Client: The target is a DUF5753 domain-containing protein from Cryptosporangium.

Target sequence: MALARESKERAWWQGYDIDATYRTLIGLESAATAISDYQPFSLPGLLQTPDYARAVLRGMGEKRTEPEIEEQVSLRMARQQILDRDDPPYLSFIIDEAATRRLIGGREVMVRQLGTVLAVAERPNVSVQVIDYEAGAHPALPGNFGIVEIEDSAASGIVFVEGHQGDFYLEGAADLKRYRRIFDQLRSIALSPNKSLEFVAAVRDQIRTPEVH

Starting binder: SSEERLRRLREAEEQLEEILREKQAAAEEARESGDREGLAKAMAFVRMLRRILKMVREQIAKVEAES

In silico complex, binder last:
């Protein structure tokens, strides 16, 4: 393999070991001052209930035993401890309308899951916004990403991306600047925080009392 | 506080260093067994962890200088 070395490394990057990747994320998040998370298809991991997380993992079609699924659920729940620390990071979640409507785990699981989103959003350090379908095209159409800020400065953050080829981090200043710009644009495009919570509550009510035809 | 933030940064550093040691060991095992794909994956993870640790250590130094 004679290579355009960087190009081949990116093409051959198949993702990190998922256990090590999540443990790395937990470590980073423990030091974070702010976290920004955009999710187009499922709800952010920091907002997931165990039942929802379990349904996500089962649905992804990865070859895991039930004990392995429970281990990954536990890792997702461990990440959420940052919500309750004395000096919690500021958390900004932007969620696509599709993620609020897909019945991951079925109606009962989804109703409880959306209830958890609403409850967590009451925290002073948490912002939840929805990009509804009427917003149309936006800069994050290529997919999900998260930004973990360790300090409020241009150089002190890391981008996290979940993908079909595995999860990975982007630590370069150019990538960080680009993803921060995208996230700022999404904040502007999304419904306001208050209207977003009204949207989520309305979707939960629809799931709870489905139309009869 | 600066003291609480430094504590969290040092905890993050310790956790990341543990993962780095695990991946360095995995890289060595892959090298010894001739597992080229496993070695490449482990080394990519090691390089990523080193860059993250550098950032965390720089922030520790900043906080210490401020206190």
């Amino acid at each position: 393999m004679a290579l355009a070395r960087e190009s081949k490394e990116r093409a051959w990057w198949q993702g990190y070991d998922i256990d090590a990747t999540y443990r790395t994320l937990i470590g980073l998040e423990s030091a974070a001052t702010a976290i920004s998370d955009y999710q187009p298809f499922s709800l952010p991991g920091l907002l997931q209930t165990p039942d929802y997380a379990r349904a996500v993992l089962r649905g992804m079609g990865e070859k895991r035993t039930e004990p392995e699924i429970e281990e990954q659920v536990s890792l997702r729940m461990a990440r959420q401890q940052i919500l309750d620390r004395d000096d919690p990071p500021y958390l900004s979640f932007i969620i696509d309308e599709a993620a609020t409507r897909r019945l991951i785990g079925g109606r009962e699981v989804m109703v409880r899951q959306l209830g958890t989103v609403l409850a967590v959003a009451e925290r002073p350090n948490v912002s939840v916004q929805v990009i509804d379908y009427e917003a149309g095209a936006h800069p994050a159409l290529p997919g999900n990403f998260g930004i973990v800020e360790i300090e409020d400065s241009a150089a002190s953050g890391i981008v996290f991306v979940e993908g079909h080829q595995g999860d990975f981090y982007l630590e370069g200043a150019a990538d960080l600047k680009r993803y921060r710009r995208i996230f700022d644009q999404l904040r502007s495009i999304a419904l306001s925080p208050n209207k977003s919570l009204e949207f989520v509550a309305a979707v939960r009510d629809q799931i709870r009392t489905p139309e009869v035809h | 506080s600066s003291e609480e933030r430094l504590r969290r940064l040092r905890e993050a550093e310790e956790q990341l260093e543990e993962i780095l040691r695990e991946k360095q060991a995995a890289a060595e095992e892959a090298r010894e067994s001739g597992d080229r794909e496993g070695l490449a994956k482990a080394m990519a993870f090691v390089r990523m962890l080193r860059r993250i640790l550098k950032m965390v250590r720089e922030q520790i130094a900043k906080v210490e200088a401020e206190s």

Consultant: Every structure and binding outcome here is predicted, and none is measured.

Client: The first variant is R8→V + I52→Y. Binder R8 pairs with target D87 but lies against the like-charged R85, while binder I52 touches target L28 and I158. What happens?

Consultant: It ranks about the same, so the starting design remains the parent. V8 gives up both the repulsion and the salt bridge. Y52 adds target T24 and L170, but the binder shifts and its R51 loses a salt bridge to target E171. Gains and losses may cancel.

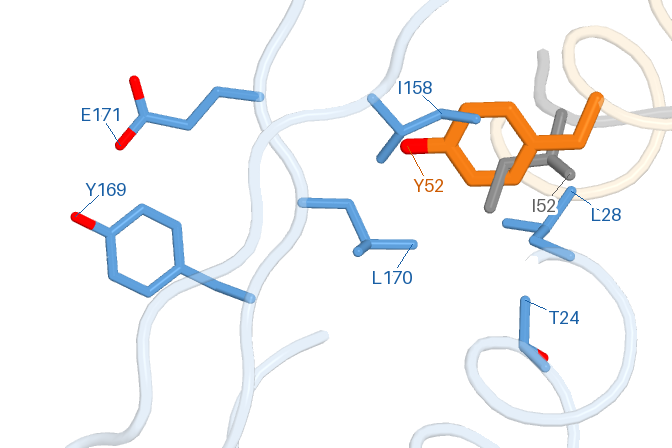
I52→Y, with the old side chain gray, the new one orange and target residues, including T24, L28 and I158, blue. These views use one predicted model apiece and draw its polar contacts as dashes; only those that persist from model to model count as bonds in the text.

Client: What about I52→F + V56→I? Binder V56 only grazes target I150.

Consultant: This ranks better and becomes the parent. F52 keeps target L28 and I158 and adds T24, Y169 and E171, while I56 makes no consistent contact. The ring probably fills this largely nonpolar patch more fully, though neither substitution is isolated.

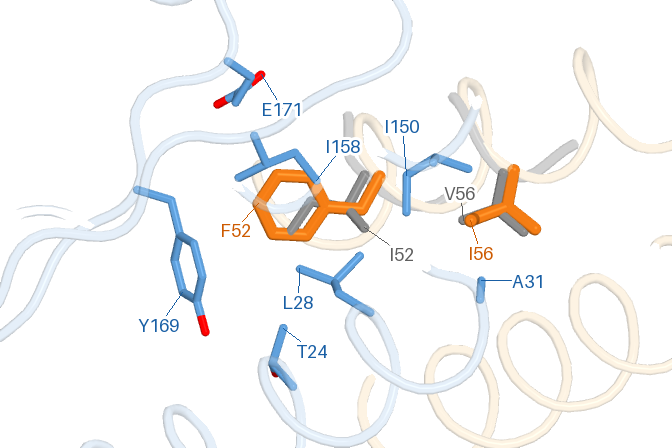
I52→F + V56→I near target T24, L28, I150, I158 and Y169.

Client: And R8→H alone, replacing the arginine paired with target D87?

Consultant: The predicted effect is positive, and H8 is carried forward. It rests against target R85 and hydrogen-bonds to both R85 and the D86 backbone. A mostly neutral, polar ring plausibly suits this loop of mixed charges.

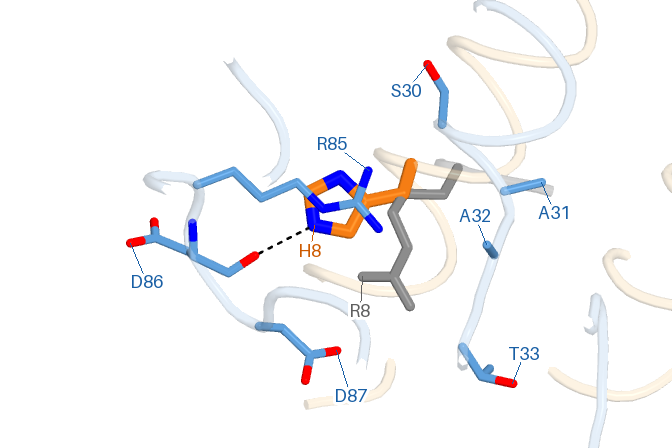
R8→H beside target R85, D86 and D87.

Client: Next is A12→G + A44→D. Binder A12 touches target S30 and A31, and A44 touches target W13.

Consultant: The ranking hardly moves, so the parent stays. Both positions lose packing, which suggests these small contacts contribute little.

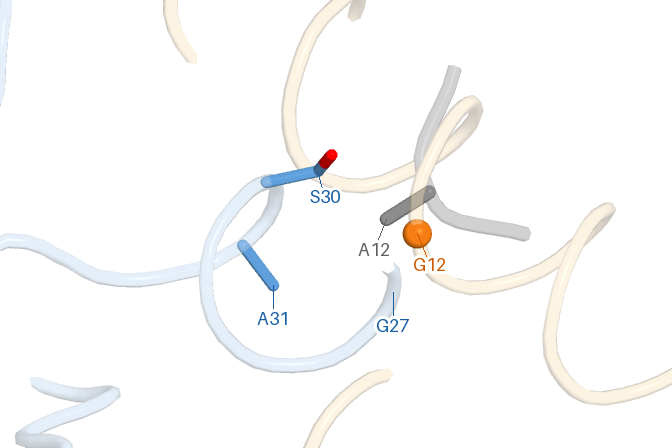
A12→G opposite target G27, S30 and A31.

Client: How about K23→R + E37→D + A40→L + M55→A? Binder K23 touches target Y16 and pairs with D17. E37 grazes target W12, A40 rests on it, and M55 lies against target I150, S156 and I158.

Consultant: That is expected to be a weaker binder. The new arginine touches target A20 without the salt bridge, and the other substituted positions hold no steady contact. Losing the charge pair and the methionine's packing could each matter.

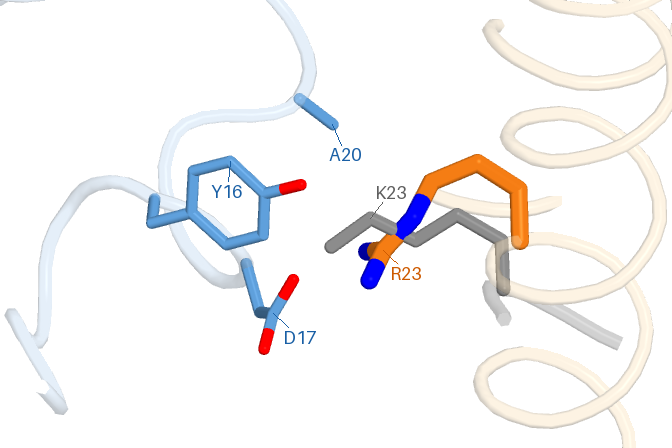
K23→R near target Y16, D17 and A20.

Client: Consider E4→Q + Q15→D + G38→M + R47→M. Binder E4 sits against the target's acidic D86 and D87, Q15 hydrogen-bonds to the target's G27 backbone, G38 has no regular partner, and R47 pairs with target E9.

Consultant: The predicted effect is neutral. Q4 removes the repulsion and M38 reaches target Y16, but the G27 hydrogen bond and E9 pairing disappear, as does binder K62's salt bridge to target E151. These changes may offset each other.

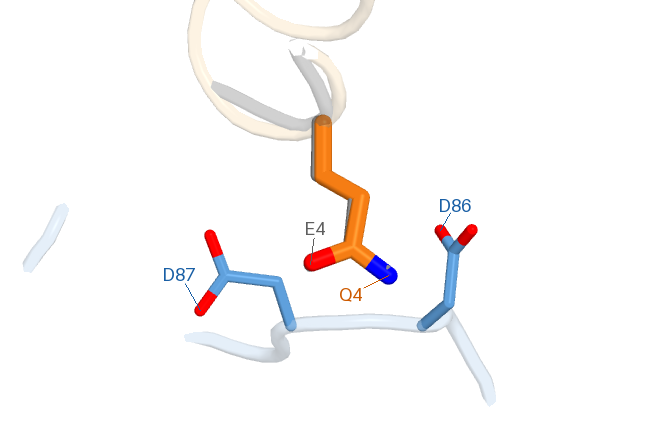
E4→Q beside target D86 and D87.

Client: What does I19→W + A42→W do? Binder I19 sits against target R23 and T24, and A42 brushes target Y16.

Consultant: It ranks far worse. The binder cannot be placed reliably, so there are no contacts to interpret. One or both tryptophans may be too bulky.

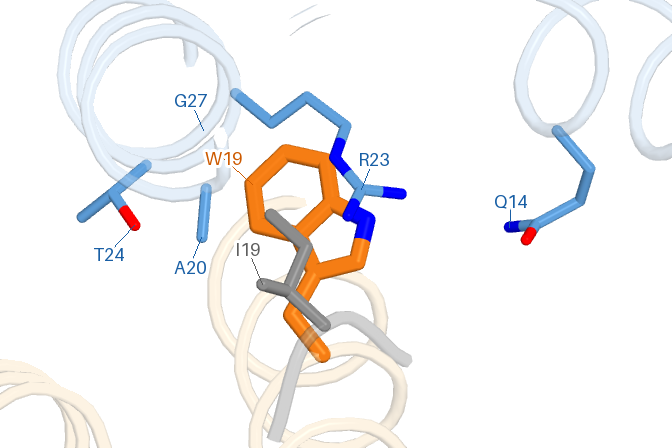
I19→W near target A20, R23, T24 and G27.

Client: And Q15→M alone, replacing the glutamine bonded to the target's G27 backbone?

Consultant: Predicted binding is essentially unchanged, and the parent stays. M15 lies against target I26 and G27, so nonpolar packing may compensate for the hydrogen bond.

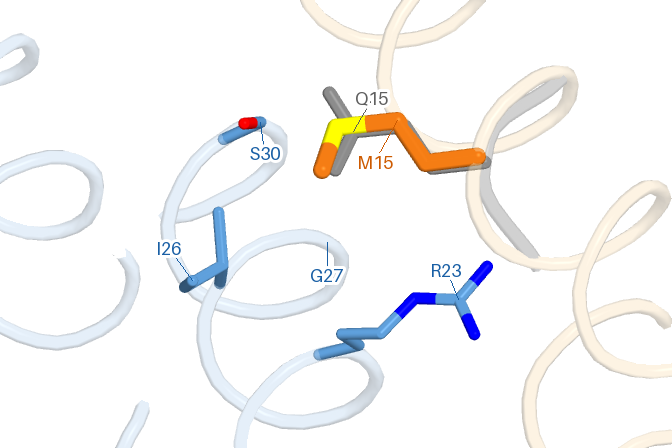
Q15→M near target I26, G27 and S30.

Client: Then R51→V + I56→E? Binder R51 pairs with target E171, and in this parent I56 touches target A31.

Consultant: The predicted effect is strongly negative, with no dependable bound arrangement. Valine cannot keep the salt bridge, and glutamate may be unwelcome at a nonpolar contact, but their effects cannot be separated.

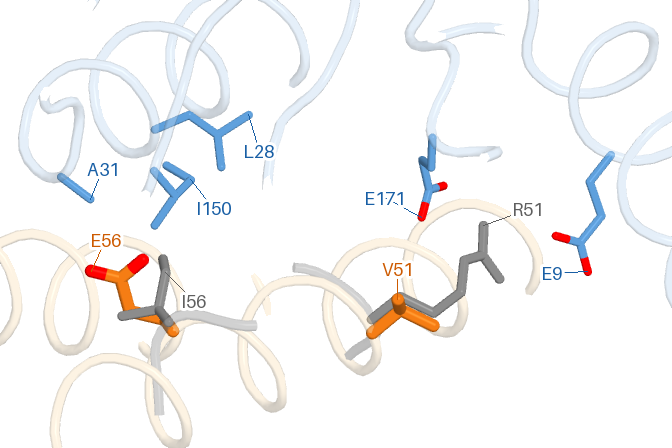
R51→V + I56→E laid onto the parent's pose, near target L28, A31, I150 and E171.

Client: What about F45→L + F52→H? Binder F45 covers target A20 and T21, while F52 occupies the patch around target L28 and I158.

Consultant: A much weaker binder is expected. L45 touches target Q14 and D17 instead, and H52 loses target T24 while hydrogen-bonding to E171. That bond apparently cannot replace the packing of the two phenyl rings.

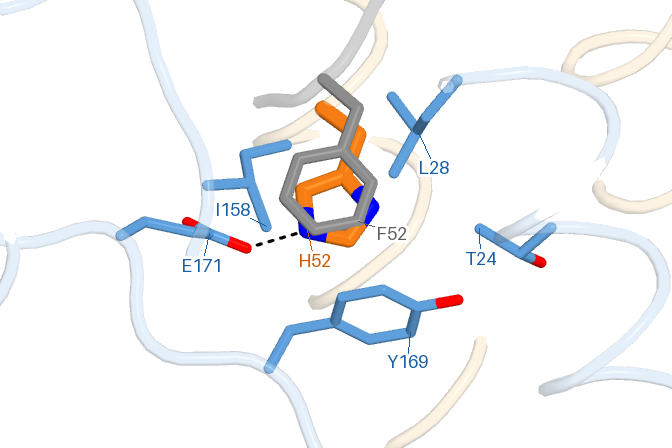
F52→H among target T24, L28, I158, Y169 and E171.

Client: Next comes R5→K + Q15→M + K23→H + I56→Q. Binder R5 hydrogen-bonds to the target backbone at A31 and I150. Q15, K23 and I56 still meet target G27, D17 and A31, respectively.

Consultant: This ranks far worse. The binder shifts, K5 loses the backbone bonds, H23 trades the salt bridge for hydrogen bonds to target Y16 and T24, and Q56 makes only glancing contact. Since M15 is tolerated alone, suspicion falls on the other three.

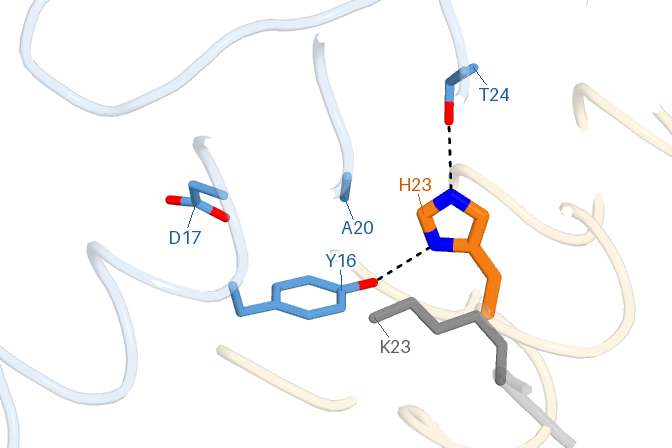
K23→H near target Y16, D17, A20 and T24.

Client: How does A44→Y + F52→Y fare? Binder A44 touches target W13, and F52 spans target T24, L28, I158, Y169 and E171.

Consultant: The predicted effect is negative, although Y44 gains target E9, R10 and Q14. Y52 exchanges target Y169 and E171 for L170, and binder R51 loses its salt bridge. That bridge breaks in both Y52 variants, suggesting the added hydroxyl disturbs this site.

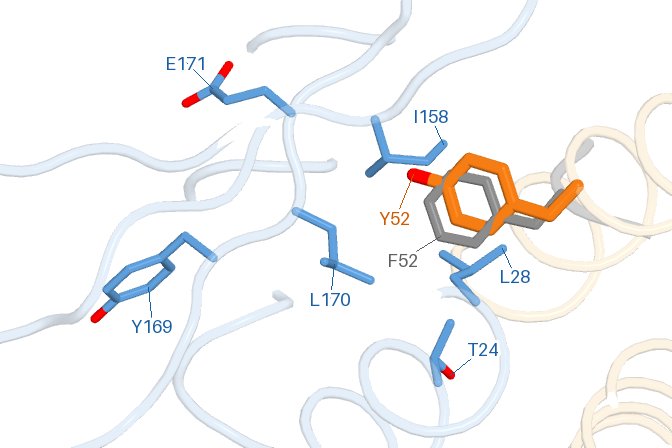
F52→Y among target L28, I158, Y169, L170 and E171.

Client: And R5→F + Q15→N + R51→E + Q59→N? Binder R5 and Q15 bond to the target backbone, R51 pairs with target E171, and Q59 touches target I150 and E151.

Consultant: It ranks worse. In a shifted pose, F5 meets target T33 and I150, N15 meets target W13, and N59 hydrogen-bonds to target S156. The backbone bonds are gone, and E51 probably repels its former partner. Several causes are possible.

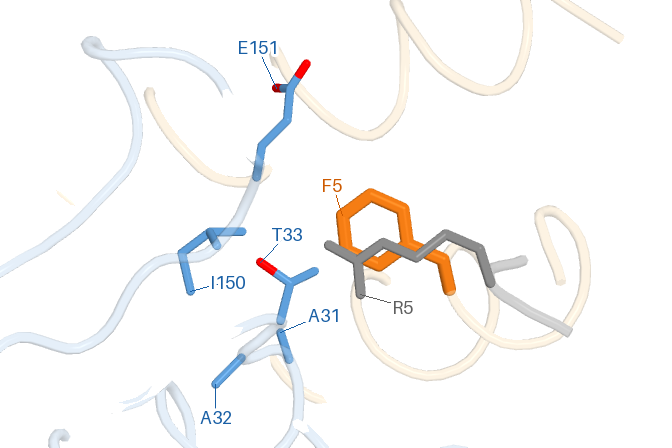
R5→F near target A31, T33 and I150.

Client: What of R51→K + M55→R? These replace the partner of target E171 and the methionine against target I150, S156 and I158.

Consultant: Expect a weaker binder. Both new side chains form salt bridges with target E171, yet the methionine's packing is lost. Together with the earlier alanine variant, this suggests position 55 needs nonpolar bulk.

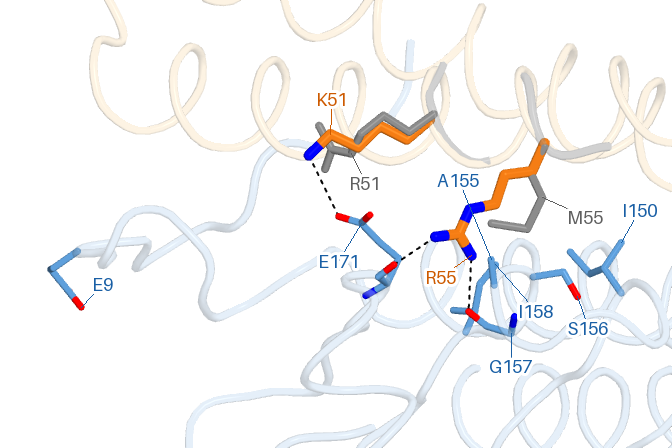
R51→K + M55→R near target I150, G157, I158 and E171.

Client: Now E4→I + A12→G + Q15→M + Q59→T. Binder E4 faces target D86 and D87, A12 touches target S30 and A31, Q15 bonds to target G27, and Q59 touches target I150 and E151.

Consultant: The variant ranks better, and all four substitutions are kept. I4 touches target D86 without repulsion, and T59 adds a hydrogen bond to target E151. M15 covers target I26, G27 and now S30, perhaps using room left by G12. M15 alone is neutral, so the gain presumably needs something else in this combination.

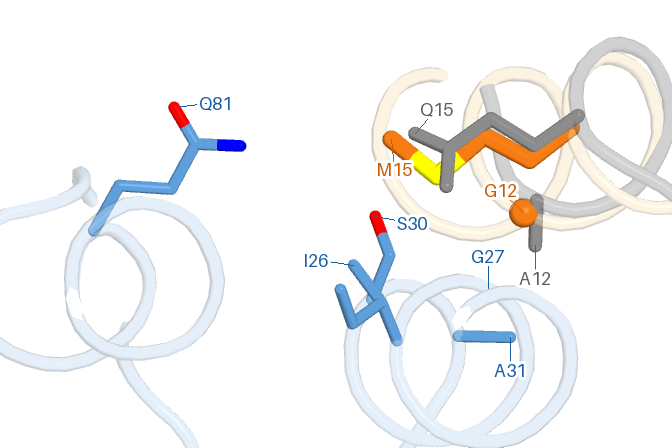
A12→G + Q15→M opposite target I26, G27, S30 and A31.

Client: And A44→K? In this parent, A44 has no consistent target contact.

Consultant: It ranks level with the parent and is not kept. K44 finds no steady partner either, which probably explains the indifference.

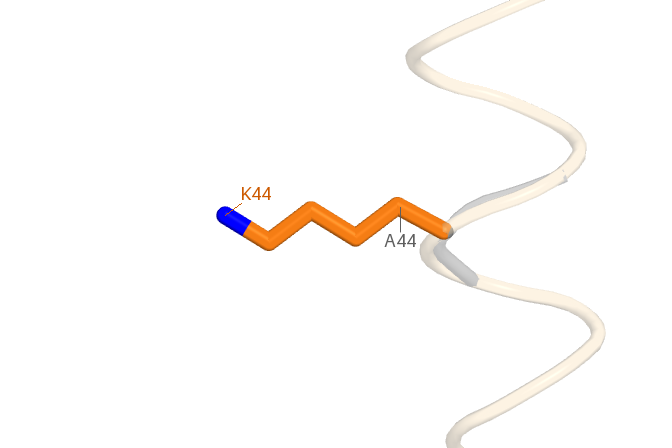
A44→K, with the parent laid onto the new pose and no target residue close enough to draw.

Client: Which design is best overall?

Consultant: The one carrying E4→I + R8→H + A12→G + Q15→M + I52→F + V56→I + Q59→T. It ranks far better than the start, with a confidently predicted interface.

Final binder: SSEIRLRHLREGEEMLEEILREKQAAAEEARESGDREGLAKAMAFVRMLRRFLKMIRETIAKVEAES

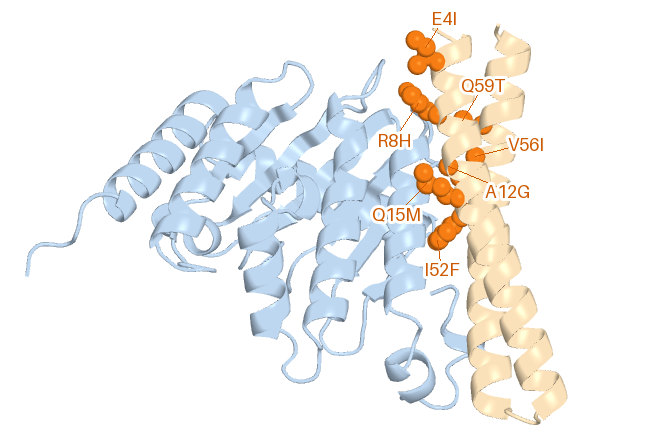
The final complex, with the target pale blue, the binder pale orange and side chains that differ from the start as orange spheres.

Client: So what does this target want from a binder?

Consultant: The predictions favor a nonpolar center. On the binder's second helix, that means phenylalanine at 52 against target L28, I158 and Y169, methionine at 55 against target I150 and I158, and phenylalanine at 45 over target A20 and T21. On the first helix, medium-sized L16 and I19 meet target T24.

Around that center, they favor matched polar groups: histidine at 8 for the target's R85 and D86, and arginine at 5 for the target backbone. Binder R51, K23, K62 and E22 supply opposite charges to target E171, D17, E151 and R23, respectively. Only H8's benefit is isolated, and the other preferences are inferred from combined substitutions or modelled contacts. Binder positions 12, 15 and 44 look more tolerant.

With the same caution, the predictions argue against histidine or tyrosine at 52, alanine or arginine at 55, polar residues at 56, paired tryptophans at 19 and 42, and giving up the salt bridges at 23 and 51.